# Mutating a minibinder against the pilus assembly protein PilZ

The target was PilZ from Sulfitobacter, possibly a single domain of it: MATEHDGTPTPPEVSENATESARLPRTALLGVFGSSAAPSALILLPRGDTQTVSVGDTVAGGRVEAIGDDRVVLSRMGRQQILRLPAG

The starting design was a minibinder of 94 residues: HNNKKLDFRIRWAPGALEKYLSLKEIIELGMMLIAELVKDSGISTKRAFRRFYRILRRKLKKRKPGQTIDEIFNEAFDELIKELEKEIEKELAQ

The site lay on the target's strands and neighbouring loops, including Leu30 to Ser36, Leu42, Leu44, Thr50, Thr52 and Pro86. Binder residues 7 to 14 ran alongside it as a short strand with flanking loops, and two binder helices added side-chain contacts. No experimental measurements were used, and all structures and binding effects were computational predictions. Each mutant was made from, and compared with, the best design up to that point, called the current lead.

1. With the loop mutation Arg9 to Lys, the binder was expected to bind about as tightly as the starting design, which remained the current lead. Lysine kept the backbone hydrogen bond to target Gly34 but lost the salt bridge to target Asp69, suggesting that this charge pair contributed little.

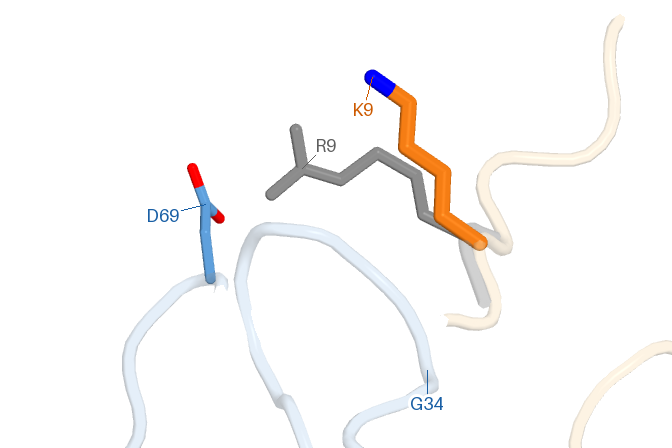
Binder Arg9 (gray) to Lys (orange), with target Gly34 and Asp69 (blue). Throughout, dashed lines are the polar contacts of just the one model drawn; some don't hold up in repeat predictions, and the text doesn't count them.

2. Predicted binding after Leu21 to Tyr, in the loop following the first helix, was worse than that of the current lead. Tyrosine retained leucine's packing against target Thr50, added a hydrogen bond to it and reached target Leu42. However, binder Trp12 lost contact with target Phe33, so the larger ring may have disturbed neighbouring packing.

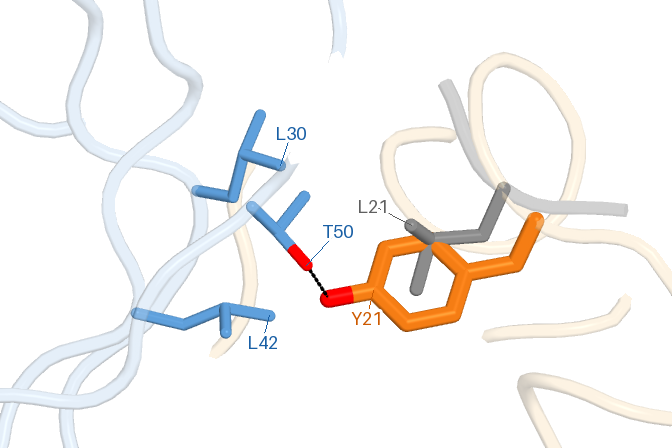
Leu21 to Tyr, with target Leu30, Leu42 and Thr50.

3. For the loop mutation Asp7 to Leu, the predicted outcome was a loss of affinity. Aspartate had rested against target Ser35 and formed hydrogen bonds with target Ser36, including its backbone. Leucine only grazed target Gly34 and Ser35, and its side chain's inability to accept hydrogen bonds probably explained the loss.

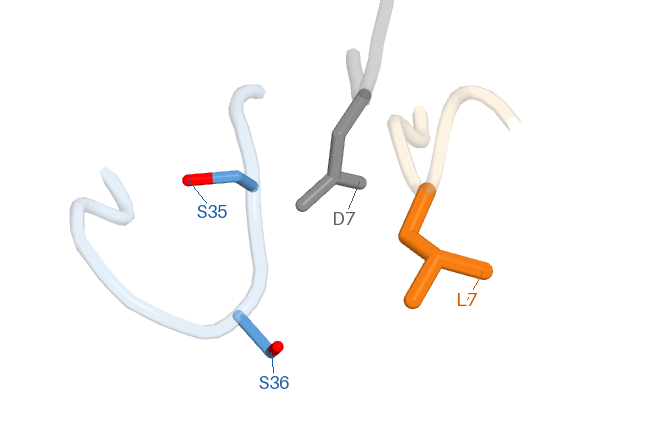
Asp7 to Leu, with target Ser35 and Ser36.

4. With Leu33 to Arg in the second helix, the binder was expected to bind less tightly. Both side chains lay against target Phe33, but in the mutant, binder Met32 parted from target Phe33 and Thr52. A charged group was probably ill suited to this largely nonpolar patch.

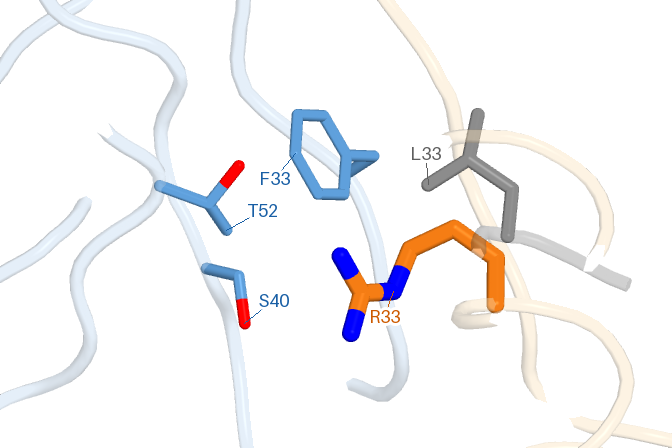
Leu33 to Arg, with target Phe33, Ser40 and Thr52.

5. Predicted binding after Ala13 to Pro, just beyond the binder's strand, was far worse than that of the current lead. Alanine had touched target Leu30 and Pro86 and made a backbone hydrogen bond to Leu30. Proline lacks an amide hydrogen and may have broken that pairing, but the mutant could not be placed reliably on the target.

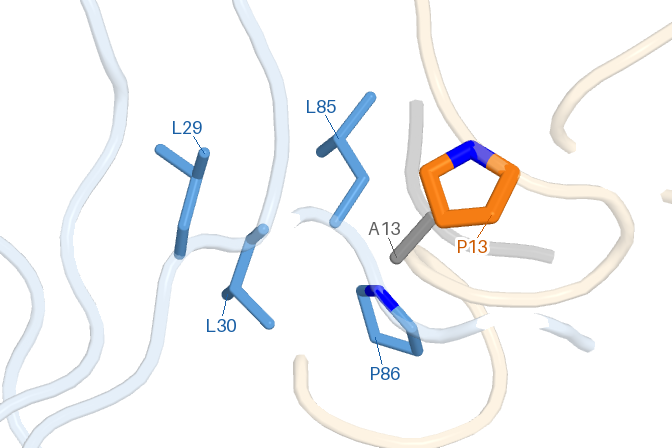
Ala13 to Pro, with target Leu29, Leu30, Leu85 and Pro86.

6. For the loop mutation Phe8 to Pro, the prediction was a large loss of affinity. Phenylalanine had covered target Gly34, which proline hardly reached, and binder Asp7 also lost its hold on target Ser35 and Ser36. Proline's restricted backbone may have pulled this stretch out of position.

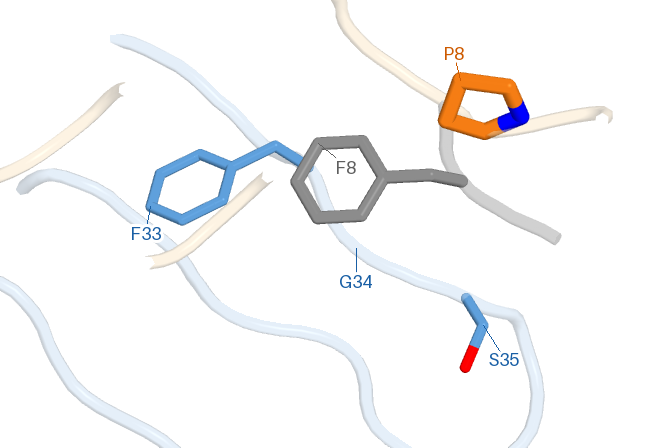
Phe8 to Pro, with target Phe33, Gly34 and Ser35.

7. With Glu36 to Met in the second helix, the binder was expected to bind more tightly. Glutamate had made no lasting contact with the target, whereas methionine settled against target Phe33. Its flexible, nonpolar side chain plausibly suited the aromatic ring better than a carboxylate did. This mutant became the current lead.

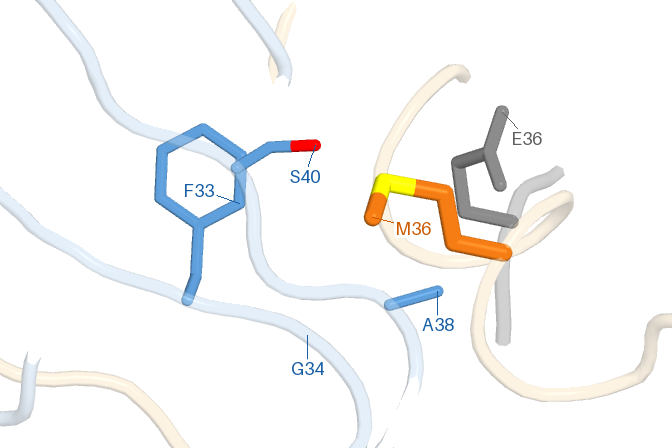
Glu36 to Met, with target Phe33, Gly34, Ala38 and Ser40.

8. Computed binding after the loop mutation Ala13 to Val was worse than that of the new lead. Valine preserved the backbone bond to target Leu30 and the packing against Leu30 and Pro86, although binder Pro14 left target Gly88. These contacts did not clearly explain the loss; a branched side chain may have fitted less comfortably.

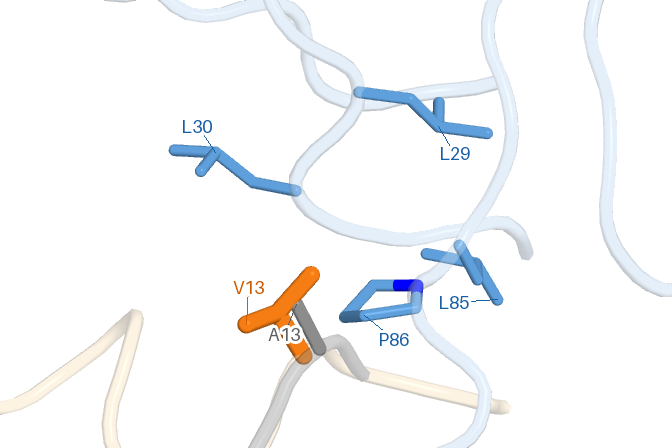
Ala13 to Val, with target Leu29, Leu30, Leu85 and Pro86.

9. For Pro14 to Gln, in the same loop, the predicted affinity was essentially unchanged. Proline had rested on target Gly88, which glutamine merely brushed. Neither that contact nor the rigid ring appeared necessary, but the mutation brought no advantage and was not kept.

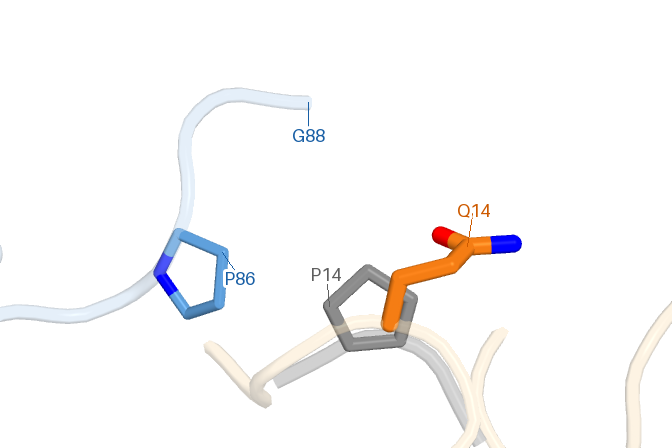
Pro14 to Gln, with target Pro86 and Gly88.

10. With the loop mutation Leu21 to Val, the binder was expected to bind about as tightly as the current lead, which was retained. The shorter valine gave up the packing against target Thr50 and only skimmed target Leu42, while binder Pro14 lost touch with target Gly88. Both lost contacts seemed dispensable.

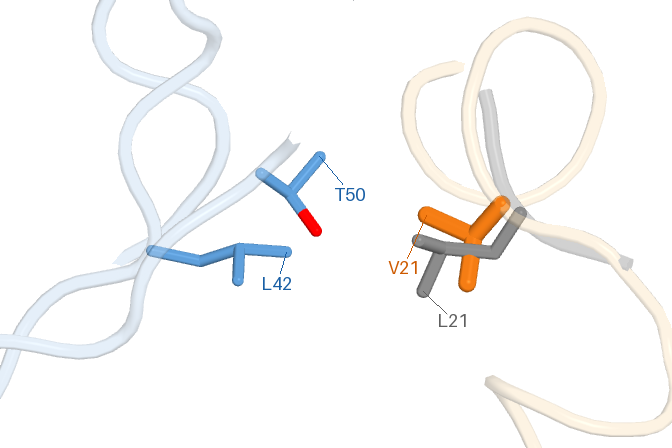
Leu21 to Val, with target Leu42 and Thr50.

11. Modelled binding after the loop mutation Pro14 to Ala was on par with that of the current lead, so proline stayed. Like glutamine, alanine made only a marginal contact with target Gly88, again suggesting that this side chain mattered little.

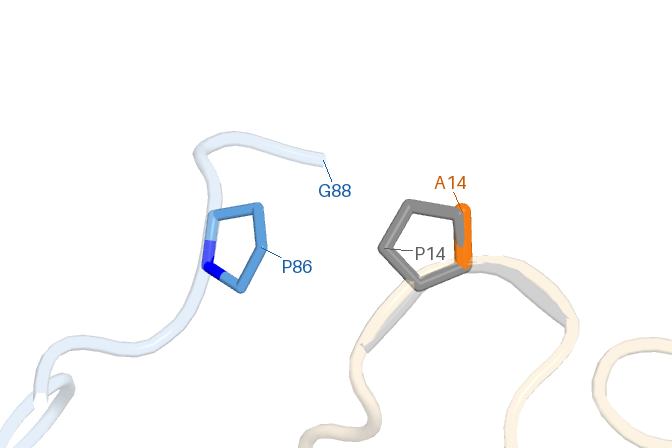
Pro14 to Ala, with target Pro86 and Gly88.

12. For Leu33 to Met in the second helix, the predicted outcome was a gain of affinity. Methionine maintained the contact with target Phe33, while binder Leu29 came into contact with that ring and binder Met32 left it. An unbranched chain without arginine's charge may have let the helix fit better. This mutant, carrying both Met33 and Met36, became the current lead.

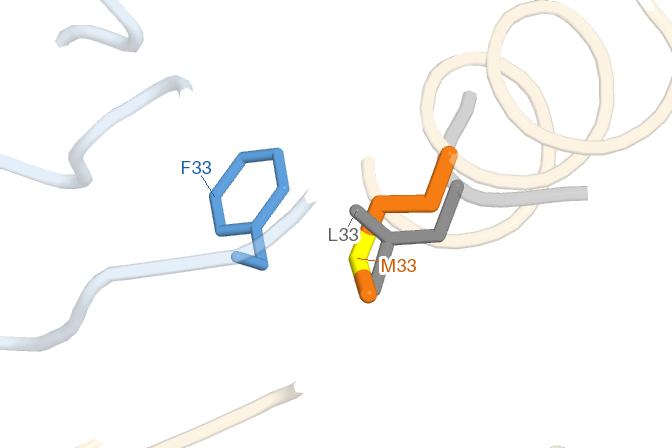
Leu33 to Met, with target Phe33.

13. With the loop mutation Ala13 to Pro, now made in the new lead, the binder was expected to bind far less tightly. Proline touched target Leu85 and Pro86 but lost both the backbone bond and the packing with target Leu30. Binder Ala16 also left Leu30, binder Trp12 left target Leu42, and binder Arg11 moved from target Leu85 to Asp69. Breaking the backbone pairing had apparently shifted the wider interface.

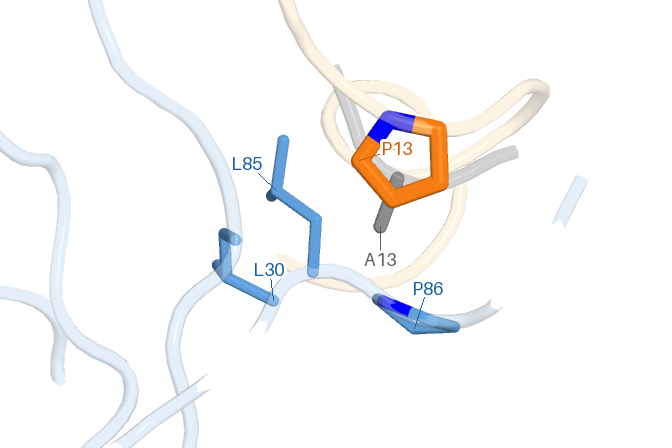
Ala13 to Pro, with the old binder laid onto the new pose beside target Leu30, Leu85 and Pro86.

14. Predicted binding after Leu29 to Phe, in the binder's second helix, was far worse than that of the current lead. Phenylalanine kept the contact with target Phe33 and added target Leu42, and binder Met32 regained Phe33. The contacts alone did not explain the loss, although the rigid ring may have been too bulky.

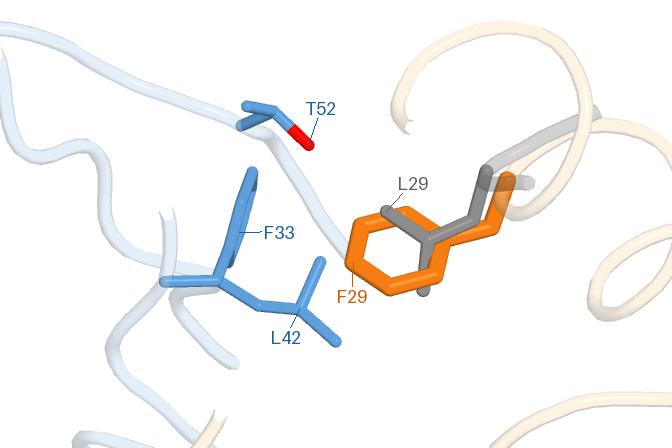
Binder Leu29 to Phe, with target Phe33, Leu42 and Thr52.

15. For the loop mutation Phe8 to Asn, the computed outcome was a loss of affinity. In the current lead, phenylalanine lay across target Phe33 and Gly34, whereas asparagine scarcely met Gly34. Together with the proline mutant, this suggested that the broad nonpolar surface of the ring was itself useful.

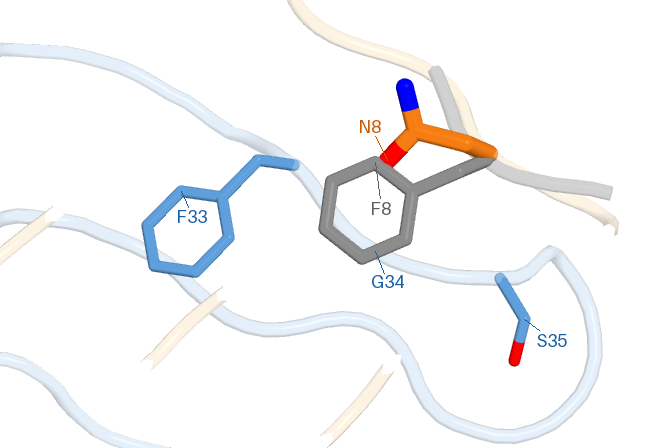
Phe8 to Asn, with target Phe33, Gly34 and Ser35.

16. With Tyr20 to His in the first helix, the binder was expected to bind about as tightly, and the current lead was kept. Histidine lay against target Leu30 and Leu44 just as tyrosine had, so a smaller ring seemed sufficient to cover them.

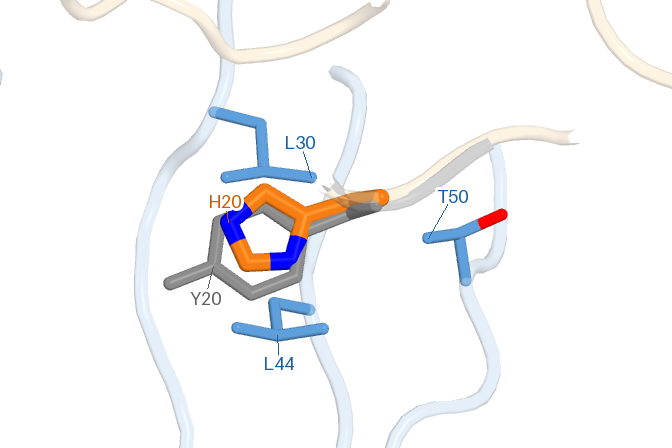
Tyr20 to His, with target Leu30, Leu44 and Thr50.

17. Predicted binding after the loop mutation Leu21 to Val, this time alongside binder Met33, was on par with that of the current lead. Leucine's packing against target Thr50 gave way to glancing contacts with target Leu42 and Thr50, again at little apparent cost. Leucine was retained.

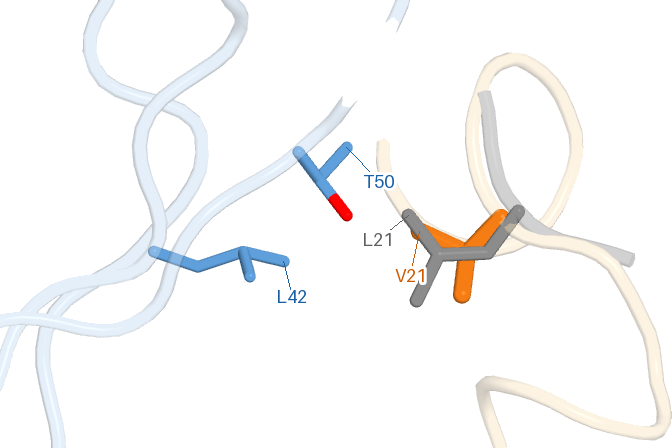
Leu21 to Val, with target Leu42 and Thr50.

18. For Leu29 to Ile in the binder's second helix, the prediction was no appreciable change in affinity, and the mutation was not kept. Isoleucine held the contact with target Phe33 and added target Leu42, as phenylalanine had. Their different outcomes therefore probably reflected side-chain size and shape.

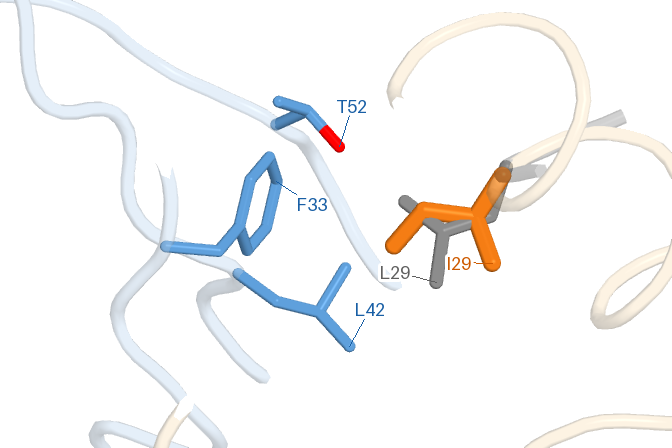
Binder Leu29 to Ile, with target Phe33, Leu42 and Thr52.

19. With Tyr20 to Trp in the first helix, the binder was expected to bind about as tightly, and tyrosine stayed. Tryptophan still covered target Leu30 and Leu44 and also reached target Gly48. Covering the two leucines appeared to be enough, whichever of the three rings did so.

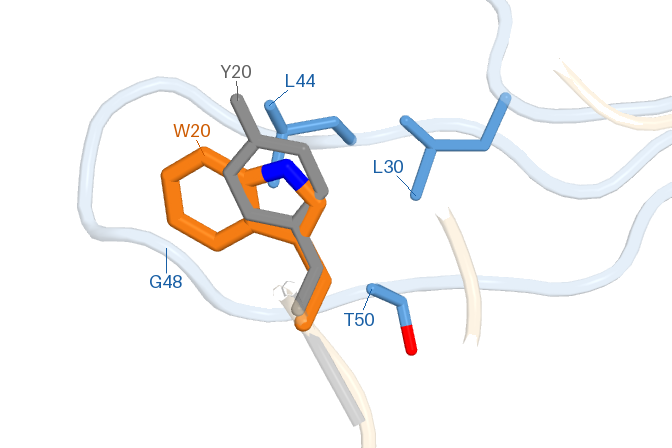
Tyr20 to Trp, with target Leu30, Leu44, Gly48 and Thr50.

The best design overall combined Glu36 to Met with Leu33 to Met. It was predicted to bind far better than the starting design, and its interface was modelled with confidence.

Its sequence was: HNNKKLDFRIRWAPGALEKYLSLKEIIELGMMMIAMLVKDSGISTKRAFRRFYRILRRKLKKRKPGQTIDEIFNEAFDELIKELEKEIEKELAQ

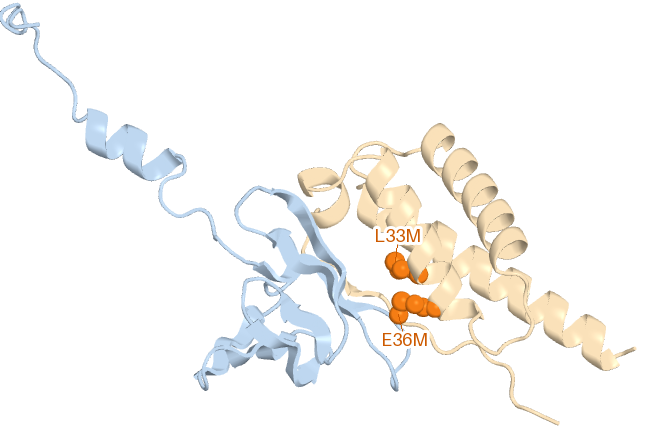
The final complex, with the target pale blue, the binder pale orange and the side chains that differ from the start as orange spheres.

The predictions favoured a binder that paired its backbone with target Leu30, Val32 and Gly34 through positions 13, 11 and 9. Position 13 did best with a small residue that kept its amide hydrogen, position 8 with an aromatic ring, and position 7 with a hydrogen-bond acceptor for target Ser36. Binder Trp12 and Ala16 also lay in the interface but were never varied.

Both predicted gains came from methionine placed against target Phe33, at binder positions 33 and 36. Nearby, position 29 accepted a medium-sized aliphatic residue. Position 20 tolerated each ring tried, position 14 took glutamine or alanine, position 9 lysine and position 21 valine. The predictions disfavoured proline at 8 or 13 and phenylalanine at 29 most strongly, followed by leucine at 7, asparagine at 8, valine at 13, tyrosine at 21 and arginine at 33. Overall, they favoured intact backbone pairing and well-fitted nonpolar packing around target Phe33 over extra contacts gained through bulk.